Student: How does the starting nanobody sit on its target, polyphosphate glucokinase from Actinomycetes?

Target sequence: MSPPALPRTLVVDSGGTGIKALVLDAHGRMITPRRRVATPYPCPTSVFLETVRSLAEPLGEYERASIGVPGVLRHGRVVHTPHFVTVAGPFTPADPQLVEQWRGFDVAAALSLVLGVPVRAVNDAEMAGCSVIAGRGFEVVITLGTGFGFAMFDGGHLLPKVEMSAHVFQKGETYDQRLGNVTRARIGRERWNARMVEAIDGLRRVFFWDHLYVGGGNARHLRVDLGPDVTTVPNIAGLLGGAALWREELEGHVGAGAP

Starting nanobody: EVQLVESGGGLVQPGGSLRLSCAASGVTFSIISVGWFRQAPGKGREFVATHKVYRGTERTNYADSVKGRFTISRDNAGNSVYLQMNSLRAEDTAVYYCLFAISTSVRTPIFDVYWGQGTQVTVSS

Tutor: Every structure and binding outcome here is computed, not measured. Numbering is sequential along each chain, with no antibody scheme. The binder's CDRs and framework residues F37, F47 and W115 lie over a target helix bearing A109, A110, L113 and V114, and the loop after it. CDR3 also reaches a second helix, around target S46 and L49.

Student: Binder K52, in CDR2, hydrogen-bonds to the backbone of target V114. Does K52E improve affinity?

Tutor: No, predicted affinity is about equal, so the baseline stays. Glutamate forms a salt bridge with target R53, perhaps offsetting the lost hydrogen bond.

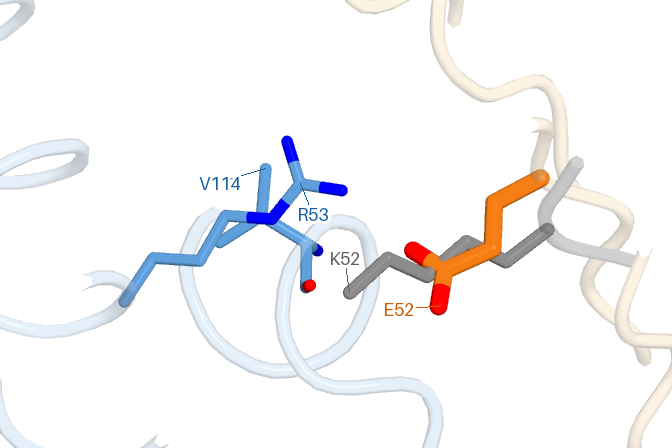
K52E near target R53 and V114, with the old side chain gray, the new one orange and target residues blue. These views use one predicted model apiece and draw its polar contacts as dashes; some don't hold up in repeat predictions, and the text doesn't count them.

Student: In CDR3, P109 rests against target E50. Is P109T better, worse or equivalent?

Tutor: Equivalent in the model, and not kept. Threonine only grazes E50, suggesting that this contact contributes little.

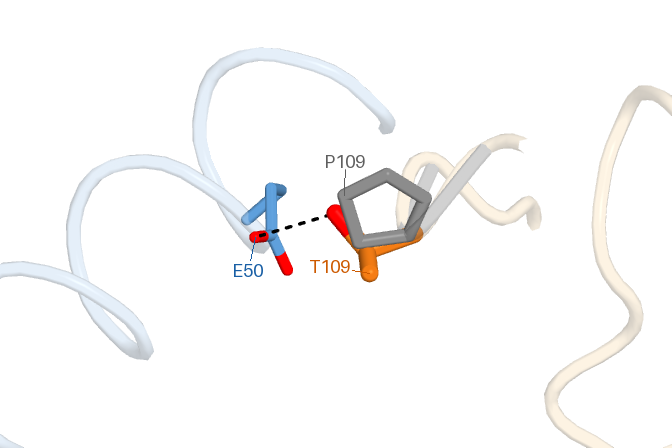
P109T with target E50.

Student: A101, also in CDR3, touches target L113. Should A101L bind worse than the baseline?

Tutor: No, it is predicted to bind better, and becomes the baseline. Leucine reaches both L113 and V114, probably burying more of the helix's nonpolar face. Binder R59 also gains a hydrogen bond to the backbone of target L115.

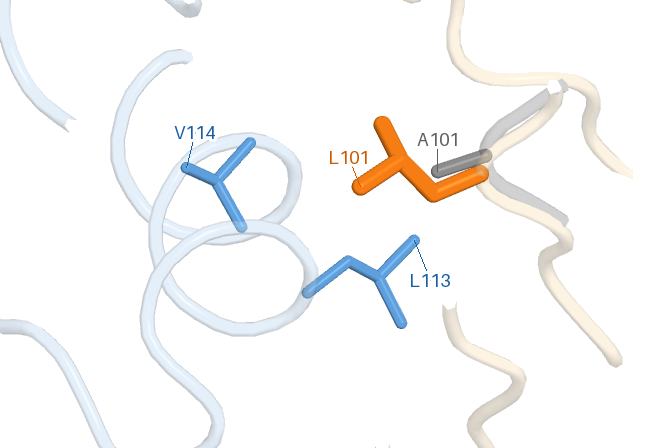
A101L with target L113 and V114.

Student: R55 in CDR2 forms a salt bridge with target E57. Is R55K a gain, a loss or a wash?

Tutor: A predicted wash, so arginine stays. Lysine gives up the bridge and sits near the like charge of target R53, so this pairing seems dispensable.

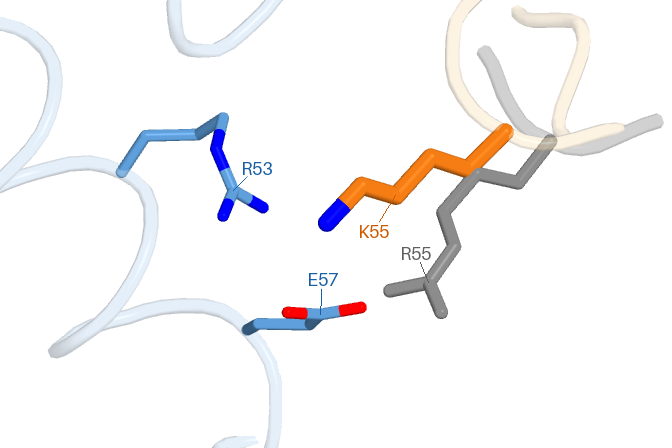
R55K with target R53 and E57.

Student: G35 in CDR1 just brushes target L113. Is binding diminished with G35V?

Tutor: Yes, predicted binding falls sharply, and the candidate is dropped. No reliable pose emerges, so its contacts are unknown. Glycine may leave room for the helix that a branched side chain would take away.

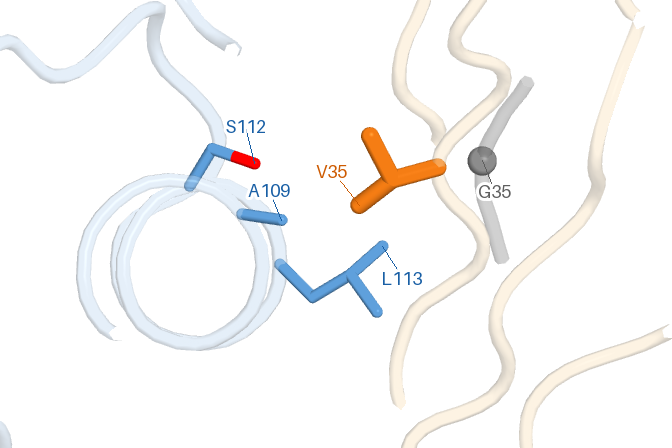
G35V laid onto the earlier design's pose, with target A109, S112 and L113.

Student: Binder L101 lies against target L113 and V114. Does L101V increase binding, decrease it or leave it unchanged?

Tutor: The prediction is a large decrease, so leucine stays. Valine touches the same residues, but binder T50 and R59 lose backbone hydrogen bonds to target G116 and L115. Size alone cannot explain it, since the smaller alanine is tolerated. Branching close to the backbone may disturb the fit.

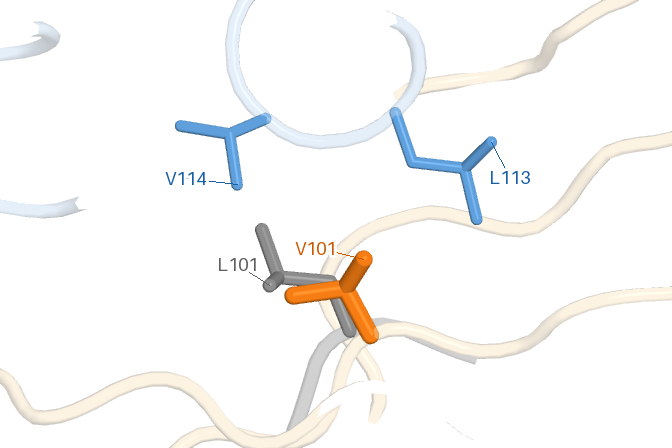
L101V with target L113 and V114.

Student: I110 in CDR3 sits against target S46. Does I110K give better affinity?

Tutor: Yes, predicted affinity is better, making this the baseline. The pose shifts, and lysine lies along target Q101. Binder P109 and F111 gain hydrogen bonds, involving backbone, to target S46 and T45. Lysine forms no salt bridge, so the benefit may come from reseating the loop in polar surroundings.

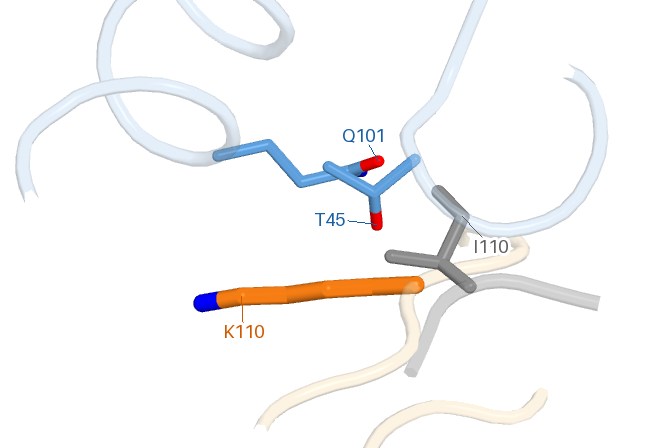
I110K with target T45 and Q101, the old binder laid onto the new pose.

Student: Binder V113, in CDR3, contacts target A109 and A110. How does V113Y rate?

Tutor: As a worse binder in the model, so it is set aside. Tyrosine touches target F105 and A110 and hydrogen-bonds to the backbone of D106. But the pose moves, and binder T50, L101 and P109 lose contacts. The ring probably wins its own interactions at their expense.

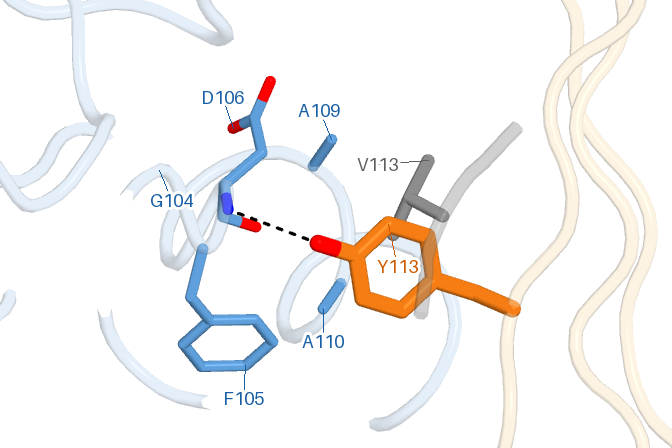
V113Y with target G104, F105, D106, A109 and A110.

Student: L99 in CDR3 leans on target L113. Should we expect weaker binding from L99F?

Tutor: No, expected binding is about the same, and leucine stays. Phenylalanine holds L113 and adds target A109. There seems to be room for a ring, but no reward for it.

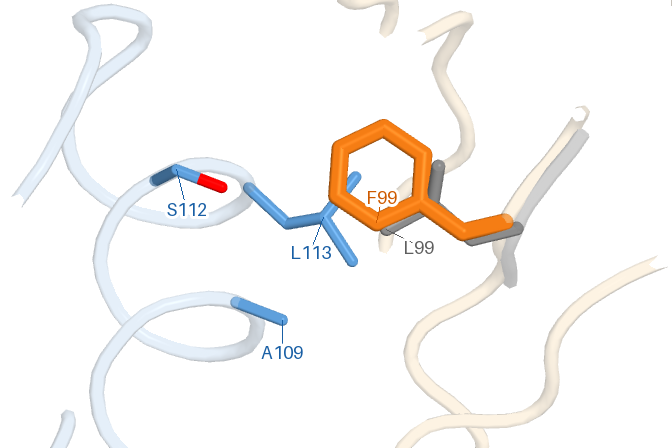
L99F with target A109, S112 and L113.

Student: V34 in CDR1 skims target L113. F111 in CDR3 touches target S46 and L49, with a backbone hydrogen bond to T45. Is V34T/F111N a gain, a loss or a wash?

Tutor: A predicted gain, and both substitutions enter the baseline. Each new residue keeps its predecessor's contacts, while binder T108 gains hydrogen bonds to target Q97 and Q101. A smaller, polar residue at 111 may let CDR3 settle, but neither substitution is tried alone, so neither can take the credit.

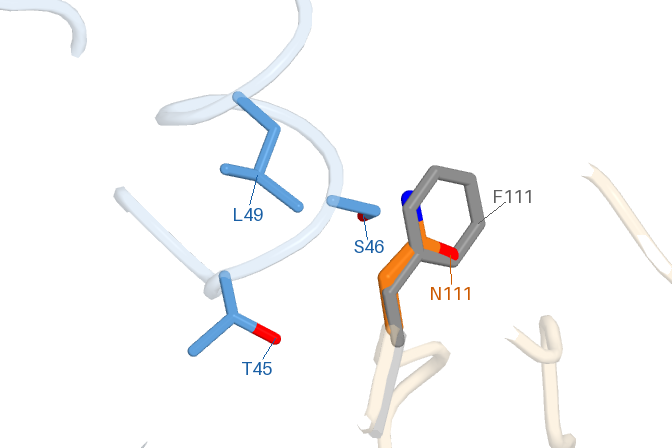
F111N with target T45, S46 and L49.

Student: Binder T108 has those bonds to Q97 and Q101, and P109 now makes a backbone hydrogen bond to target Q101. Does T108A/P109R diminish binding?

Tutor: No, predicted binding holds about level, and the baseline stands. Alanine loses the Q97 bond but retains the one to Q101. Arginine reaches target P44 and V47 and hydrogen-bonds with S46. These losses and gains may cancel.

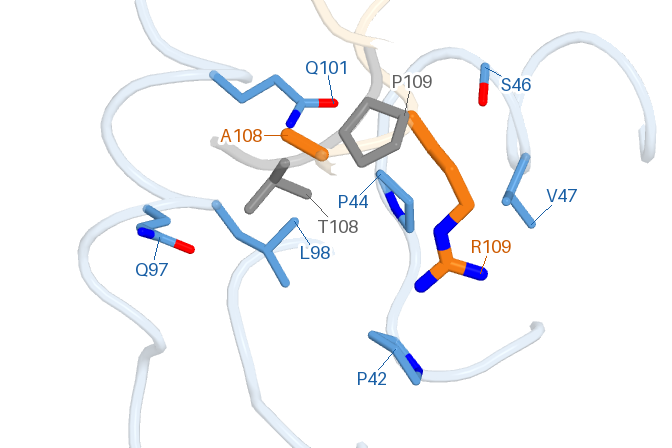
T108A/P109R with target P42, P44, S46, V47, Q97, L98 and Q101.

Student: R107 in CDR3 has no lasting contact with the target. How would you classify R107N?

Tutor: Predicted binding is essentially unchanged, so it is not adopted. Asparagine finds no stable partner either, as expected if this position mostly faces solvent.

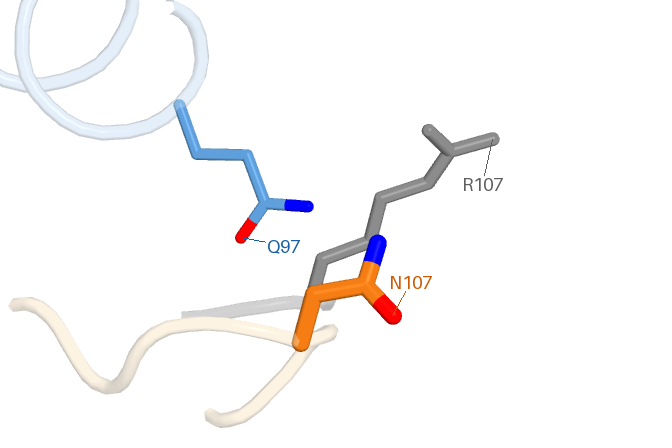
R107N with target Q97.

Student: S33 in CDR1 touches target L113 and hydrogen-bonds to its backbone. Binder V113 now contacts target A109, A110 and L113. Does S33Y/V113K improve affinity?

Tutor: No, predicted affinity is far poorer, and the pair is discarded. The model finds no convincing pose. Tyrosine might crowd the helix, or lysine might put a charge against nonpolar surface, but their effects cannot be separated.

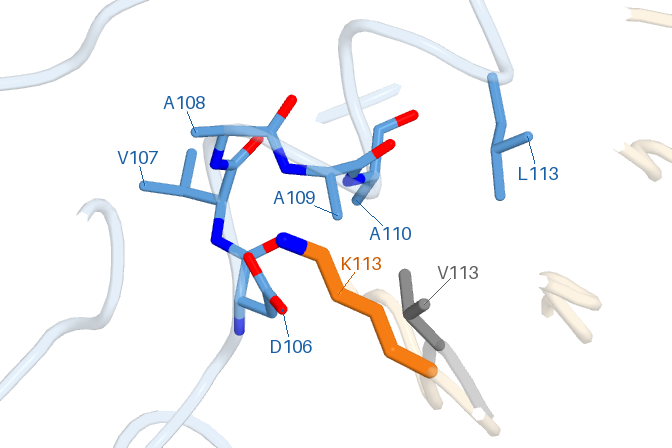
V113K laid onto the earlier design's pose, with target D106, V107, A108, A109, A110 and L113.

Student: Y54 in CDR2 rests on target R53 and hydrogen-bonds to it. Is Y54E better, worse or equivalent?

Tutor: Equivalent by prediction, so tyrosine remains. Despite its opposite charge, glutamate makes no persistent contact with R53 or anything else on the target. This edge of the interface apparently carries little weight.

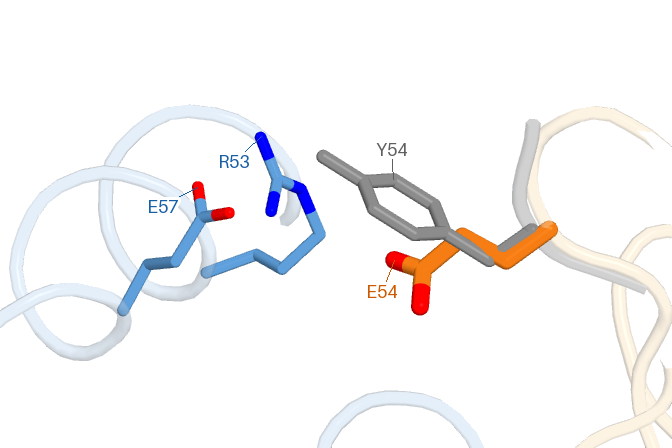
Y54E with target R53 and E57.

Student: Binder T108 bonds to target Q97 and Q101, and K110 lies along Q101. Should T108D/K110R bind worse?

Tutor: No, it is predicted to bind about as well, and the baseline is retained. Aspartate loses both hydrogen bonds and scarcely meets Q101, while arginine lies where lysine does. That suggests the T108 bonds are not essential.

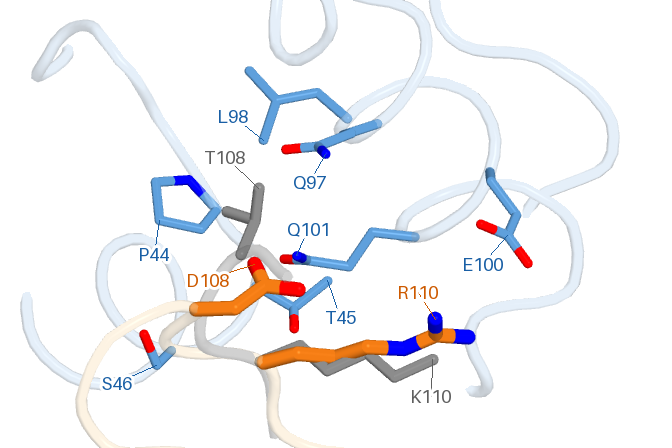
T108D/K110R with target P44, T45, S46, Q97, L98, E100 and Q101.

Student: Which design is best overall?

Tutor: The one carrying V34T/A101L/I110K/F111N. It is predicted to bind far better than the start, and its interface is modelled with confidence.

Final nanobody: EVQLVESGGGLVQPGGSLRLSCAASGVTFSIISTGWFRQAPGKGREFVATHKVYRGTERTNYADSVKGRFTISRDNAGNSVYLQMNSLRAEDTAVYYCLFLISTSVRTPKNDVYWGQGTQVTVSS

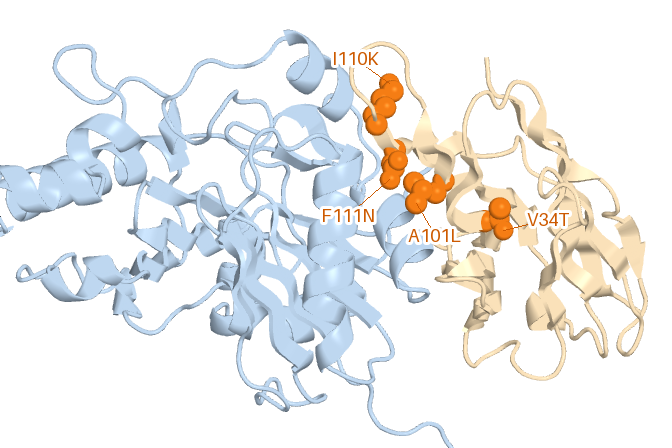
The final complex, with the target pale blue, the binder pale orange and side chains that differ from the start as orange spheres.

Student: So what does this target want from a binder?

Tutor: The predictions favor close, nonpolar cover of the helix around target L113. That means leucine at binder 101, leucine or phenylalanine at 99 and a compact valine at 113, flanked by framework F37, F47 and W115. Small residues at binder 33 and 35 appear to suit the space beside that helix, with S33 bonding to its backbone.

Near target T45, S46 and Q101, the predictions favor a more polar CDR3, with lysine rather than isoleucine at binder 110 and asparagine at 111, the latter supported only alongside T34. The substitutions tried at binder 52, 54, 55 and 107 to 109 make little difference, even when they change charge pairing.

They argue against valine at binder 35 or 101, tyrosine at 113, and the S33Y/V113K combination. An added contact seems useful only if the rest of the interface stays well seated.